# Reading an antibody interface on an FDX-ACB domain

The starting design is an antibody Fv that sits across a helix and the neighbouring strands of its target, the FDX-ACB domain of the phenylalanine–tRNA ligase beta subunit from Leptospira biflexa serovar Patoc. Every structure and binding outcome here is computed, with nothing measured.

Target sequence: SHFPQGQLDLSLIMNESDPTESFANLVKTLRIPELESVFVQTIFQGESVGEGKKSVTYRFILMSYDKTFTQDRFKELSDRLVETAKSNGYSLR

Starting design: VH: EVQLVQSGAEVKKPGASVKVSCKASGYIFLFYATHWVRQAPGQGLEWIGGIAPYRDTTKYRQKFQGRVTMTADTSTSTVYMELSSLRSEDTAVYYCARSLGMVLTIYGYSALGVWGQGTLVTVSS VL: DVQVTQSPSSLSASVGDRVTITCRSSQSVPDPDADSTLSWYLHKPGKAPQLLIYEASKRASGVPDRFSGSGSGTDFTLTISSLQPEDFATYYCMQSYYGIFTFGQGTKVEIK

Co-folded model of the target and the binder:
């Protein structure tokens, strides 16, 4: 259904030289059952992000194969994604 | 059913503040951004700013920096916009609008898919 | 600062006419998904605005297929293939650029 299979955007600040695929690949190793795909949506560089930095927006396509994709589960997944990013040296934008 | 219901009309004097509420229902409040857009009489739509409740990230248009504050109350699924130091030019209908897709921060999906009914704020002496 | 300019500011048309409205941004929309940051809205007095087109060309749910959007980079177009009585309204494009939303000044579509 649309409610649990929506798309979720997460924007991270990283060094300009960091490969954008590194975080996407890392997330795939977490084996999140609801995660259908993750990809880079946009990359932005500019004064608001800082010299030598870039903002990378990742889009997650989430699918539920049962009917209990709850608010608590979304929060758990989001917290896990954020913690994974922070543990690997990225900042939330 | 996805809905945004705003608080009622306000009449204020110059220099006062106004706080408009936007109560959400029918979706997971924590994961959608809410934006505020106004329309003054005879004018077009003007974006004021937005808030993403997951981490309370906010972004405001520069001209409103310092006089607007947006907050989210997850327990009531309600977003508030407070505008201070009101001027007659702030007379407008104020709308809240939800992001089309889920976002964790204010930097994310960029269309406004669901709109509140609008709140008229009149600033007059 | 992003500037977004619509053309024309107003137009008069009859039911059944094909109508085009253009939107030009001072800032190229970033990308390859530059289209995803441009949307179109319909607004009638006394009503909330309504999303018509997102990501430059995708129709929002429930929007009739007579509405279409196109364009990329700095130039975008909303087309109404056969104007209906309910389509007389003011139309806005909106560009989102990394958390900042900028509306065009609007295009009022009036009955001829």
């Amino acid at each position: 259904s649309h409610f649990p299979q929506g798309q979720l955007d997460l924007s991270l600040i990283m060094n300009e030289s960091d490969p954008t695929e590194s975080f996407a690949n890392l997330v795939k190793t977490l084996r999140i059952p609801e995660l259908e795909s993750v990809f880079v949506q946009t990359i932005f560089q500019g004064e608001s992000v800082g010299e030598g930095k870039k903002s990378v927006t990742y889009r997650f396509i989430l699918m539920s194969y049962d009917k209990t994709f709850t608010q608590d589960r979304f929060k758990e997944l989001s917290d896990r994604l954020v913690e994974t990013a922070k543990s690997n040296g990225y900042s939330l934008r | 059913e996805v809905q945004l219901v705003q608080s009622g009309a306000e009449v204020k004097k110059p220099g006062a503040s106004v706080k408009v509420s936007c109560k959400a229902s029918g979706y997971i409040f924590l994961f959608y951004a809410t934006h505020w857009v106004r329309q003054a009489p005879g004018q077009g739509l003007e974006w004021i700013g937005g808030i993403a409740p997951y981490r309370d990230t906010t972004k405001y248009r520069q001209k409103f920096q310092g006089r607007v504050t947006m907050t989210a109350d997850t327990s009531t699924s309600t977003v508030y916009m407070e505008l201070s130091s009101l001027r007659s030019e702030d007379t407008a209908v104020y709308y809240c609008a939800r992001s089309l897709g889920m976002v964790l921060t204010i930097y994310g999906y960029s269309a406004l898919g669901v709109w509140g009914q609008g709140t008229l704020v009149t600033v007059s002496s | 600062d992003v500037q977004v300019t619509q053309s024309p500011s107003s137009l008069s048309a009859s039911v059944g006419d094909r109508v085009t409205i253009t939107c030009r941004s001072s800032q190229s929309v970033p990308d390859p998904d530059a289209d995803s940051t441009l949307s179109w809205y319909l607004h009638k007095p006394g009503k909330a605005p309504q999303l018509l087109i997102y990501e430059a060309s995708k129709r929002a749910s429930g929007v009739p297929d007579r509405f279409s959007g196109s364009g990329s980079g700095t130039d975008f177009t909303l087309t109404i293939s056969s104007l209906q009585p309910e389509d007389f309204a003011t139309y806005y494009c909106m560009q989102s650029y990394y958390g900042i939303f900028t509306f065009g000044q609007g295009t009022k579509v009036e009955i001829k």

Numbering is sequential along each chain. Heavy-chain Ile28, Leu30, Phe31 and Tyr54 cover the target helix from Gln71 to Val82. In CDR-H3, heavy-chain Met102 and Leu104 form backbone hydrogen bonds with the target strand around Asp9, while light-chain Tyr97 and Tyr98 rest on target Phe44.

Each trial is compared with the baseline, the best design so far. Mutations carry forward only where stated.

## CDR-H3 and the target strand

Trial 1. Heavy-chain Gly108 grazes target Asp9. What does Gly108Tyr do?

Prediction: It is predicted to impair binding severely. No reliable pose emerges, perhaps because the loop needs glycine's small size or backbone freedom.

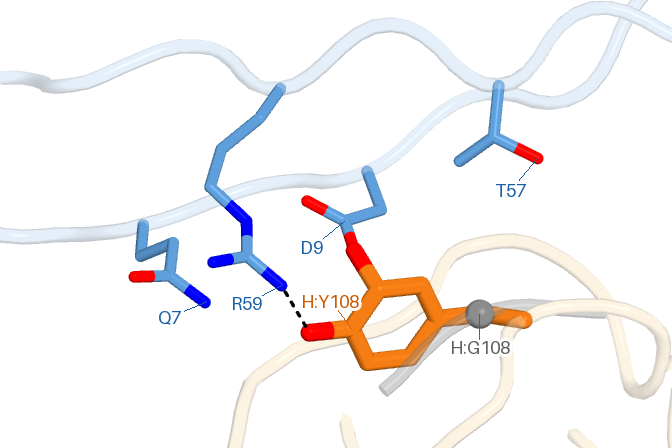
Heavy-chain Gly108Tyr, with the old side chain gray, the new one orange and target Gln7, Asp9, Thr57 and Arg59 blue. Here and below, any dashes link polar atoms that lie close in one sampled model; the text counts only contacts that most of the models share.

Trial 2. Heavy-chain Met102 lies against target Gly6, Leu8 and Phe74, and heavy-chain Tyr109 hydrogen-bonds through its backbone to target Asp9. How do Met102Gln and Tyr109Phe fare together?

Prediction: Modelled binding is about unchanged. Glutamine still reaches target Leu8 and Phe74, while phenylalanine keeps the backbone bond and adds packing. Both seem to preserve the shape of what they replace.

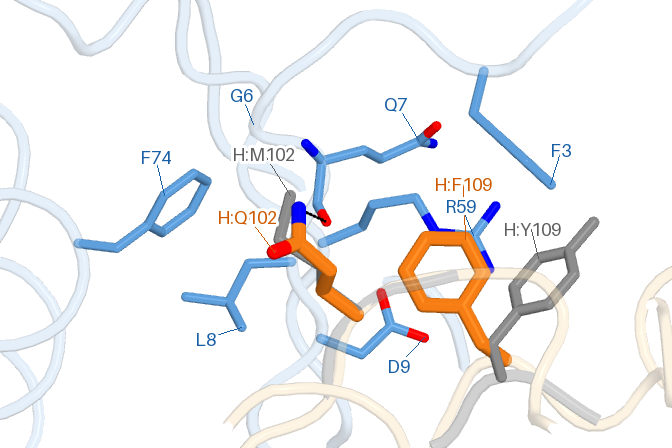
Heavy-chain Met102Gln and Tyr109Phe with target Gln7, Leu8, Asp9 and Phe74.

Trial 3. What about heavy-chain Tyr109Lys, at that same backbone contact with target Asp9?

Prediction: Lysine is predicted to impair binding greatly, leaving the pose uncertain. Since phenylalanine is tolerated, this site probably prefers a ring to a flexible, charged side chain.

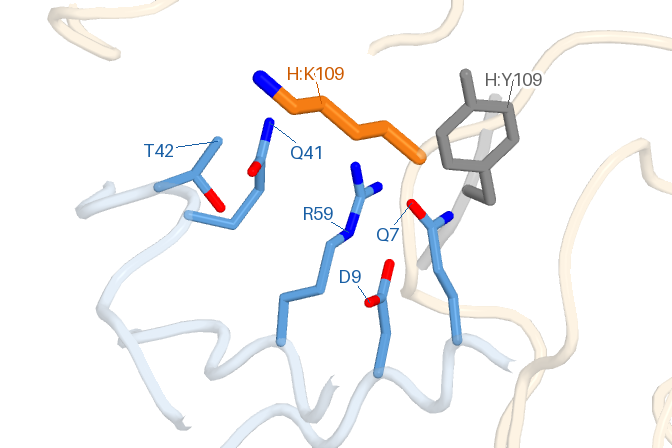
Heavy-chain Tyr109Lys with target Gln7, Asp9 and Arg59.

Trial 4. What happens when heavy-chain Met102Tyr replaces the methionine beside target Leu8 and Phe74?

Prediction: The mutation is predicted to impair binding sharply. There is no dependable pose, but a rigid ring may not fit where slender methionine and glutamine do.

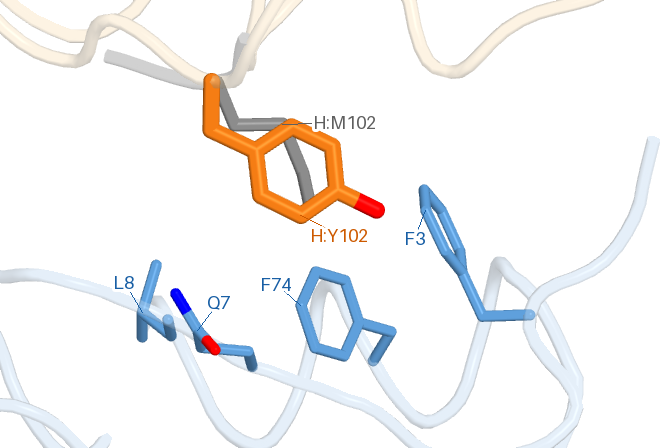
Heavy-chain Met102Tyr near target Leu8 and Phe74, with the old binder overlaid on the new pose.

Trial 5. Heavy-chain Leu104 nestles against target Leu8, Leu10 and Ser78, and light-chain Asp33 skims target Gln41. What follows from heavy-chain Leu104Asn with light-chain Asp33Leu?

Prediction: The pair is predicted to impair binding, and its placement is unresolved. A polar amide may suit the target's leucines poorly, though either mutation could be responsible.

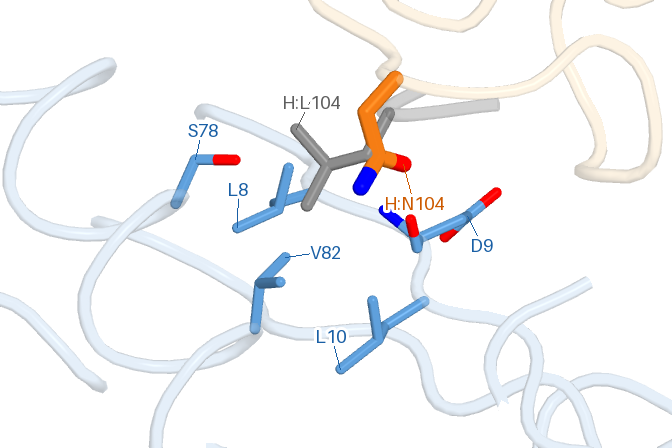
Heavy-chain Leu104Asn with target Leu8, Leu10 and Ser78.

## Between the helix and the strand

Trial 6. Heavy-chain Leu30 touches target Lys75, while heavy-chain Leu104 bridges strand and helix. What if Leu30Tyr and Leu104Tyr make both aromatic?

Prediction: Together they are predicted to impair binding heavily. Crowding is plausible, but with no trustworthy pose it cannot be traced to either site.

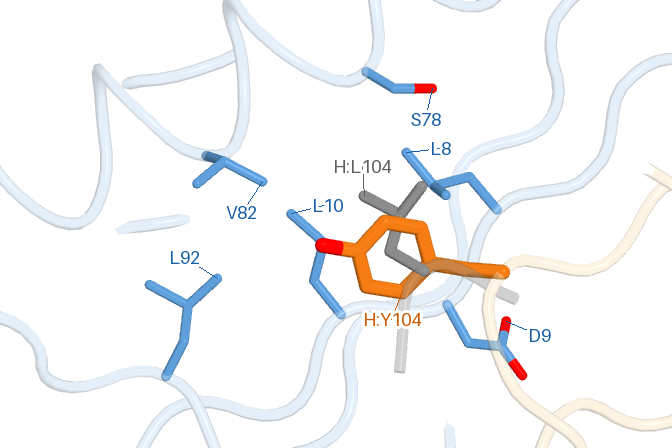
Heavy-chain Leu104Tyr with target Leu8, Leu10, Ser78 and Val82.

Trial 7. Heavy-chain Phe31 covers target Phe74, Lys75 and Ser78, and heavy-chain Tyr107 leans on target Arg93. What do Phe31Gly and Tyr107Arg bring?

Prediction: They are predicted to improve binding greatly, and both enter the baseline. The pose shifts: glycine only brushes target Phe74, heavy-chain Ile28 reaches target Phe69, and heavy-chain Leu30 gains packing on target Phe74 and a backbone hydrogen bond to target Gln71. The arginine lies against target Arg93 despite their like charges, and some contacts go, including the salt bridge from light-chain Glu55 to target Arg59. Removing the phenylalanine ring may let CDR-H1 settle closer, although neither mutation is tested alone.

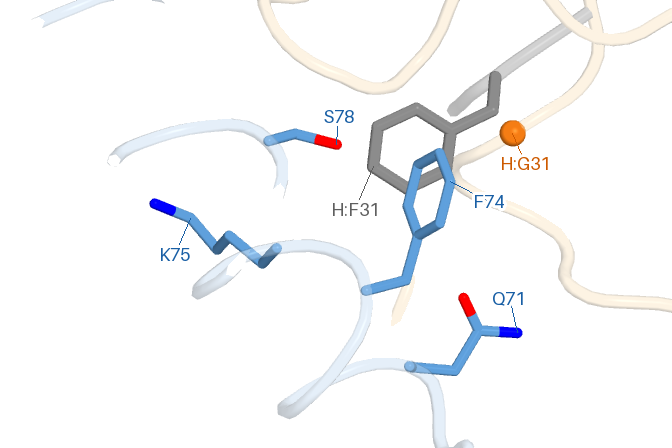
Heavy-chain Phe31Gly with target Gln71, Phe74, Lys75 and Ser78.

Trial 8. Heavy-chain Met102 now contacts target Gly6, Gln7, Leu8 and Phe74. How does Met102Ser compare?

Prediction: Serine is predicted to impair binding. It touches target Leu8 and makes a backbone hydrogen bond with target Asp9, but appears too short to reach target Phe74.

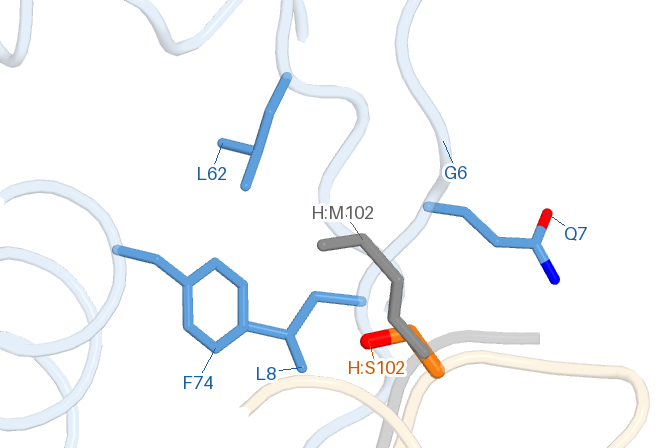
Heavy-chain Met102Ser with target Gly6, Gln7, Leu8 and Phe74.

Trial 9. And heavy-chain Met102Asp, in the same pocket?

Prediction: Aspartate is predicted to impair binding severely, with no convincing pose. Burying a charge beside target Leu8 and Phe74 is probably costly.

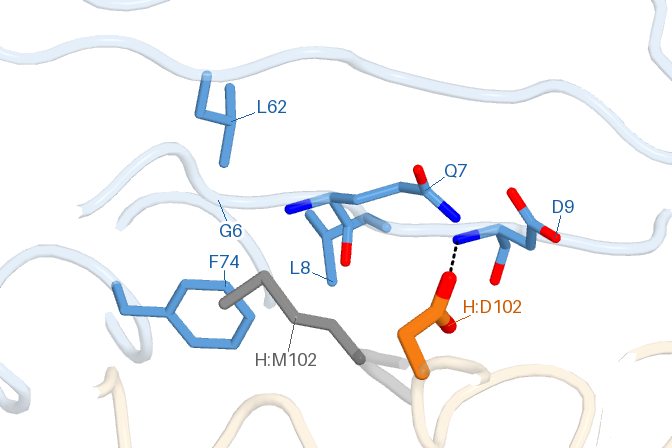
Heavy-chain Met102Asp with target Leu8, Asp9 and Phe74.

## CDR-L1 and its neighbours

Trial 10. Heavy-chain Val103 grazes target Leu8, while heavy-chain Tyr109 and light-chain Asp31 and Ala34 have no consistent target partner in this baseline. What comes of heavy-chain Val103Ser and Tyr109Phe plus light-chain Asp31Pro and Ala34Pro?

Prediction: The combination is predicted to improve binding, and all four carry forward. The phenylalanine packs against target Asp9, while the serine and prolines make little or no contact. Heavy-chain Arg107 and light-chain Asp35 gain contacts with target Arg93. The prolines might shape CDR-L1 favorably, but no single mutation can take the credit.

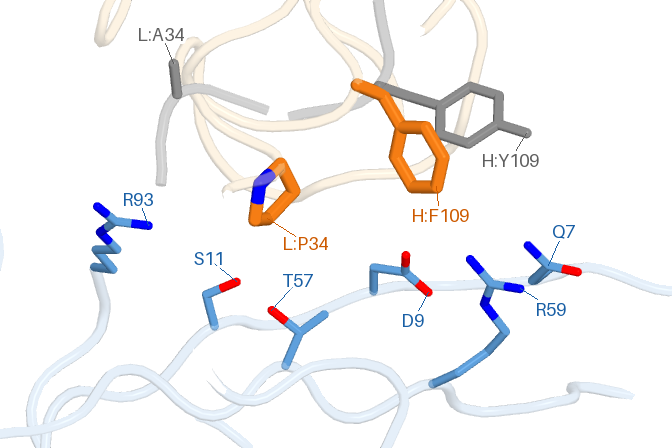
Heavy-chain Tyr109Phe and light-chain Ala34Pro with target Asp9, Ser11, Thr57 and Arg93.

Trial 11. Light-chain Asp33 now touches target Phe44 and forms a salt bridge with target Arg93. What does Asp33Met do?

Prediction: It is predicted to impair binding. Methionine finds no lasting contact, suggesting that the charge pair helps hold this loop against the target.

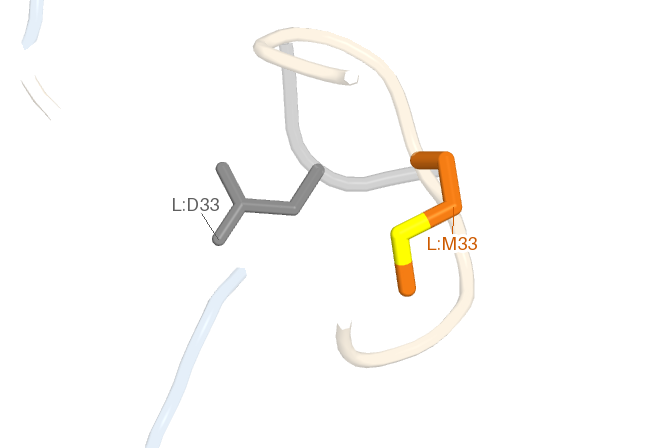
Light-chain Asp33Met, with the old binder overlaid on the new pose and no target residue near enough to draw.

Trial 12. Light-chain Pro32 rests on target Thr42. How does Pro32Gly fare?

Prediction: Glycine is predicted to improve binding and joins the baseline. It only skims target Thr42 and Phe44, so contacts do not explain the gain. A freer backbone may help its neighbours sit comfortably.

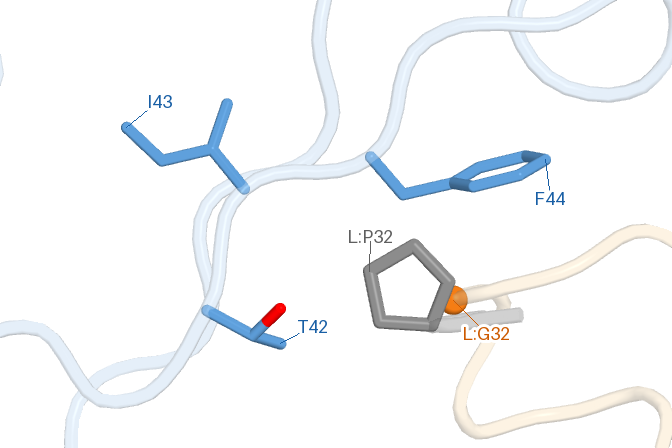
Light-chain Pro32Gly with target Thr42, Ile43 and Phe44.

## Across the helix and sheet

Trial 13. Heavy-chain Gly31 brushes target Phe74, and heavy-chain Arg55 forms salt bridges with target Asp79 and Glu83. What is the effect of Gly31Ala with Arg55Tyr?

Prediction: Computed binding stays about level. Alanine packs against target Phe74, while tyrosine gives up the bridges and grazes target Val82. Either both changes matter little or they offset each other.

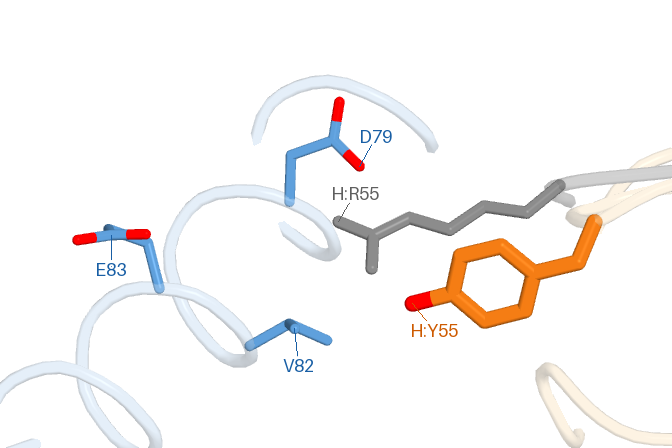
Heavy-chain Arg55Tyr with target Asp79, Val82 and Glu83.

Trial 14. Heavy-chain Ser103 lightly touches target Leu8, Asp9 and Leu10. What about Ser103Asn?

Prediction: Little change in binding is expected. Asparagine hydrogen-bonds to the backbone of target Asp9, a gain possibly offset by heavy-chain Arg55 losing its salt bridges.

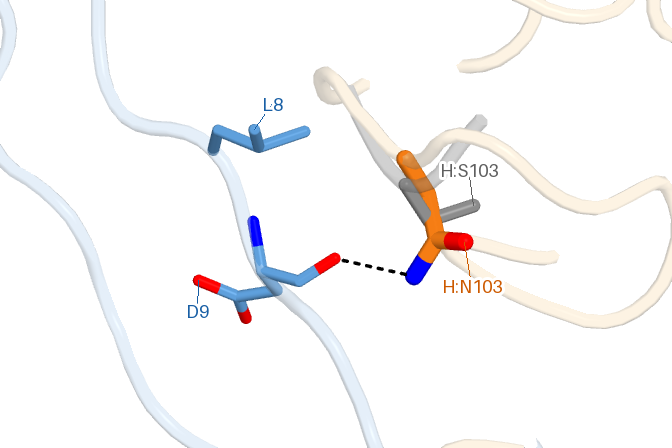
Heavy-chain Ser103Asn with target Leu8 and Asp9.

Trial 15. Light-chain Tyr98 touches and hydrogen-bonds to target Ser48. What happens with Tyr98Thr?

Prediction: Binding is predicted to hold roughly steady. Threonine makes no regular contact, so the tyrosine's hydrogen bond seems dispensable.

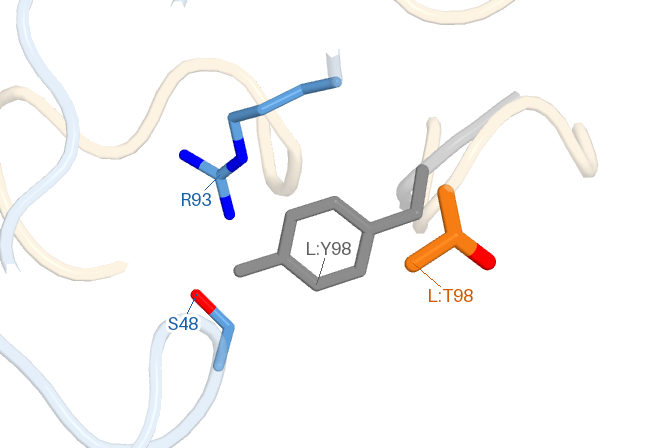
Light-chain Tyr98Thr with target Ser48 and Arg93.

Trial 16. Heavy-chain Phe29 grazes target Gln71, heavy-chain Arg55 pairs with the helix's acids, heavy-chain Met102 fills its pocket, and light-chain Pro30 meets target Phe44. How do heavy-chain Phe29Leu, Arg55Phe and Met102Gln combine with light-chain Pro30Asn?

Prediction: Modelled binding is much the same. Leucine makes no stable contact, phenylalanine finds target Val82 and Leu92, and asparagine stays on target Phe44. Glutamine retains target Leu8 and Phe74 and hydrogen-bonds to the target backbone, again looking like a workable substitute for methionine.

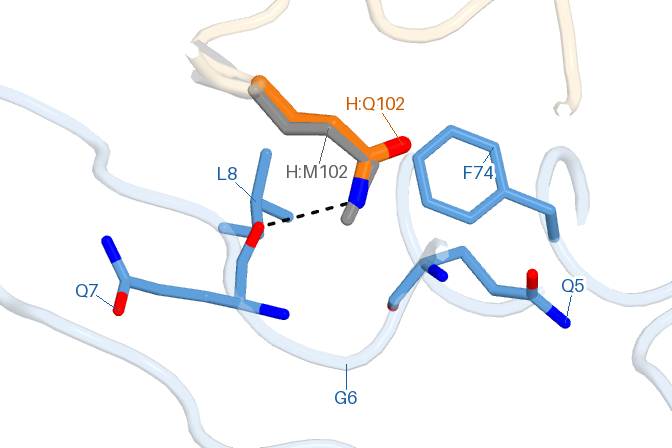
Heavy-chain Met102Gln with target Gln5, Gln7, Leu8 and Phe74.

Trial 17. Light-chain Asp35 forms a salt bridge with target Arg93. What does Asp35Tyr change?

Prediction: Predicted binding hardly moves. The ring lies against target Ser11 and Arg93, so packing may compensate for the lost charge pair.

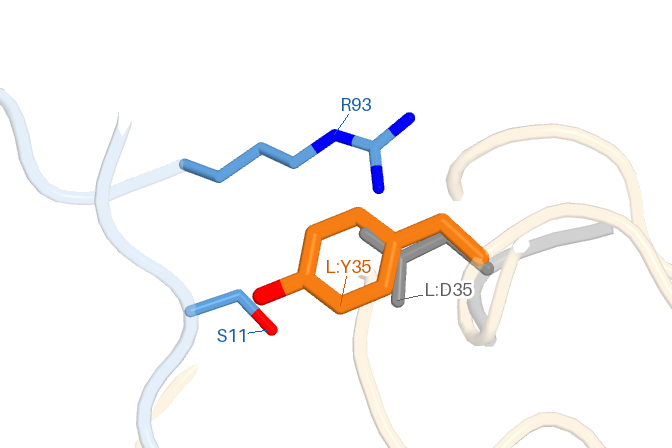
Light-chain Asp35Tyr with target Ser11 and Arg93.

Trial 18. Heavy-chain Leu30 contacts target Gln71, Phe74 and Lys75. Light-chain Pro30, Gly32 and Asp33 sit around target Phe44, the last also pairing with target Arg93. What results from heavy-chain Leu30Ser with light-chain Pro30Ile, Gly32His and Asp33Gln?

Prediction: This set is predicted to impair binding strongly. Serine hydrogen-bonds to target Gln71 but covers less of the helix. Isoleucine keeps target Phe44, histidine only brushes it, and glutamine replaces the salt bridge with hydrogen bonds to target Ser48 and Arg93. Lost packing, charge and glycine flexibility could each contribute.

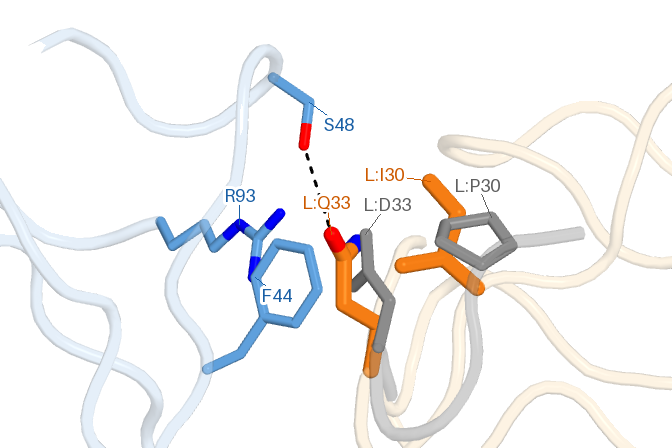
Light-chain Asp33Gln and Pro30Ile with target Phe44, Ser48 and Arg93.

Trial 19. Heavy-chain Ser103 skims the target strand from Leu8 to Leu10. What does returning to valine with Ser103Val do?

Prediction: Binding is expected to remain similar. Valine only grazes target Leu8, suggesting that serine contributes little to the gain in trial 10.

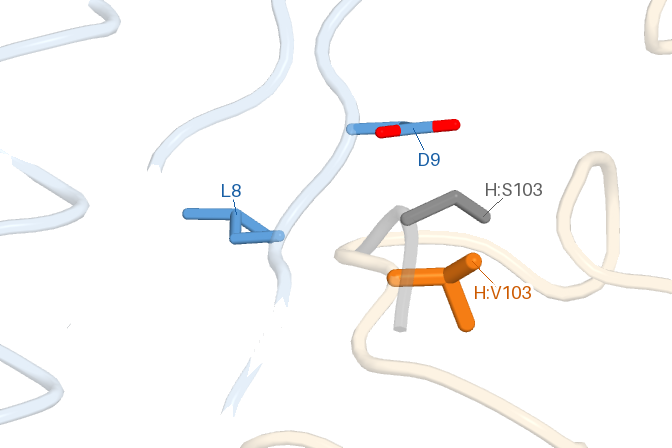
Heavy-chain Ser103Val with target Leu8 and Asp9.

## The whole interface

The best design is the baseline from trial 12. It combines heavy-chain Phe31Gly, Val103Ser, Tyr107Arg and Tyr109Phe with light-chain Asp31Pro, Pro32Gly and Ala34Pro. Together these are predicted to improve binding greatly over the start, with a confidently modelled interface.

Final design: VH: EVQLVQSGAEVKKPGASVKVSCKASGYIFLGYATHWVRQAPGQGLEWIGGIAPYRDTTKYRQKFQGRVTMTADTSTSTVYMELSSLRSEDTAVYYCARSLGMSLTIRGFSALGVWGQGTLVTVSS VL: DVQVTQSPSSLSASVGDRVTITCRSSQSVPPGDPDSTLSWYLHKPGKAPQLLIYEASKRASGVPDRFSGSGSGTDFTLTISSLQPEDFATYYCMQSYYGIFTFGQGTKVEIK

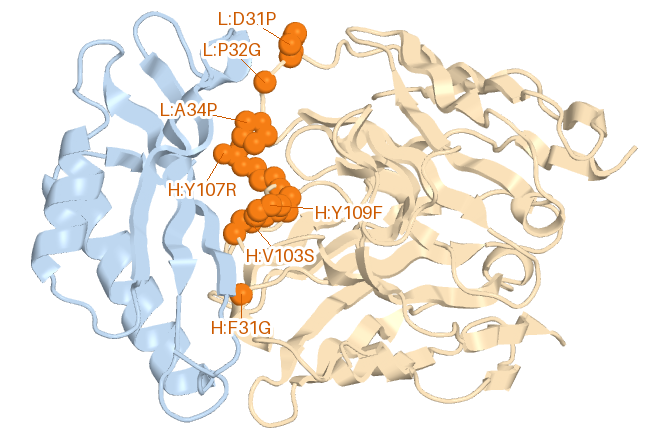
The whole final complex, with the target pale blue, the binder pale orange and side chains that differ from the start as orange spheres.

Along the target strand, the predictions favor a long, flexible, uncharged side chain at heavy-chain 102, glycine at heavy-chain 108 and an aromatic ring at heavy-chain 109. On the helix, they favor a small residue at heavy-chain 31 and leucines at heavy-chain 30 and 104, though that evidence comes from combined mutations. Near target Phe44 and Arg93, they favor light-chain Gly32 and Asp33.

Heavy-chain 55 and 103 and light-chain 35 and 98 appear more forgiving. The predictions argue against bulk at heavy-chain 108, lysine at heavy-chain 109, a short, acidic or aromatic residue at heavy-chain 102, and loss of the negative charge at light-chain 33.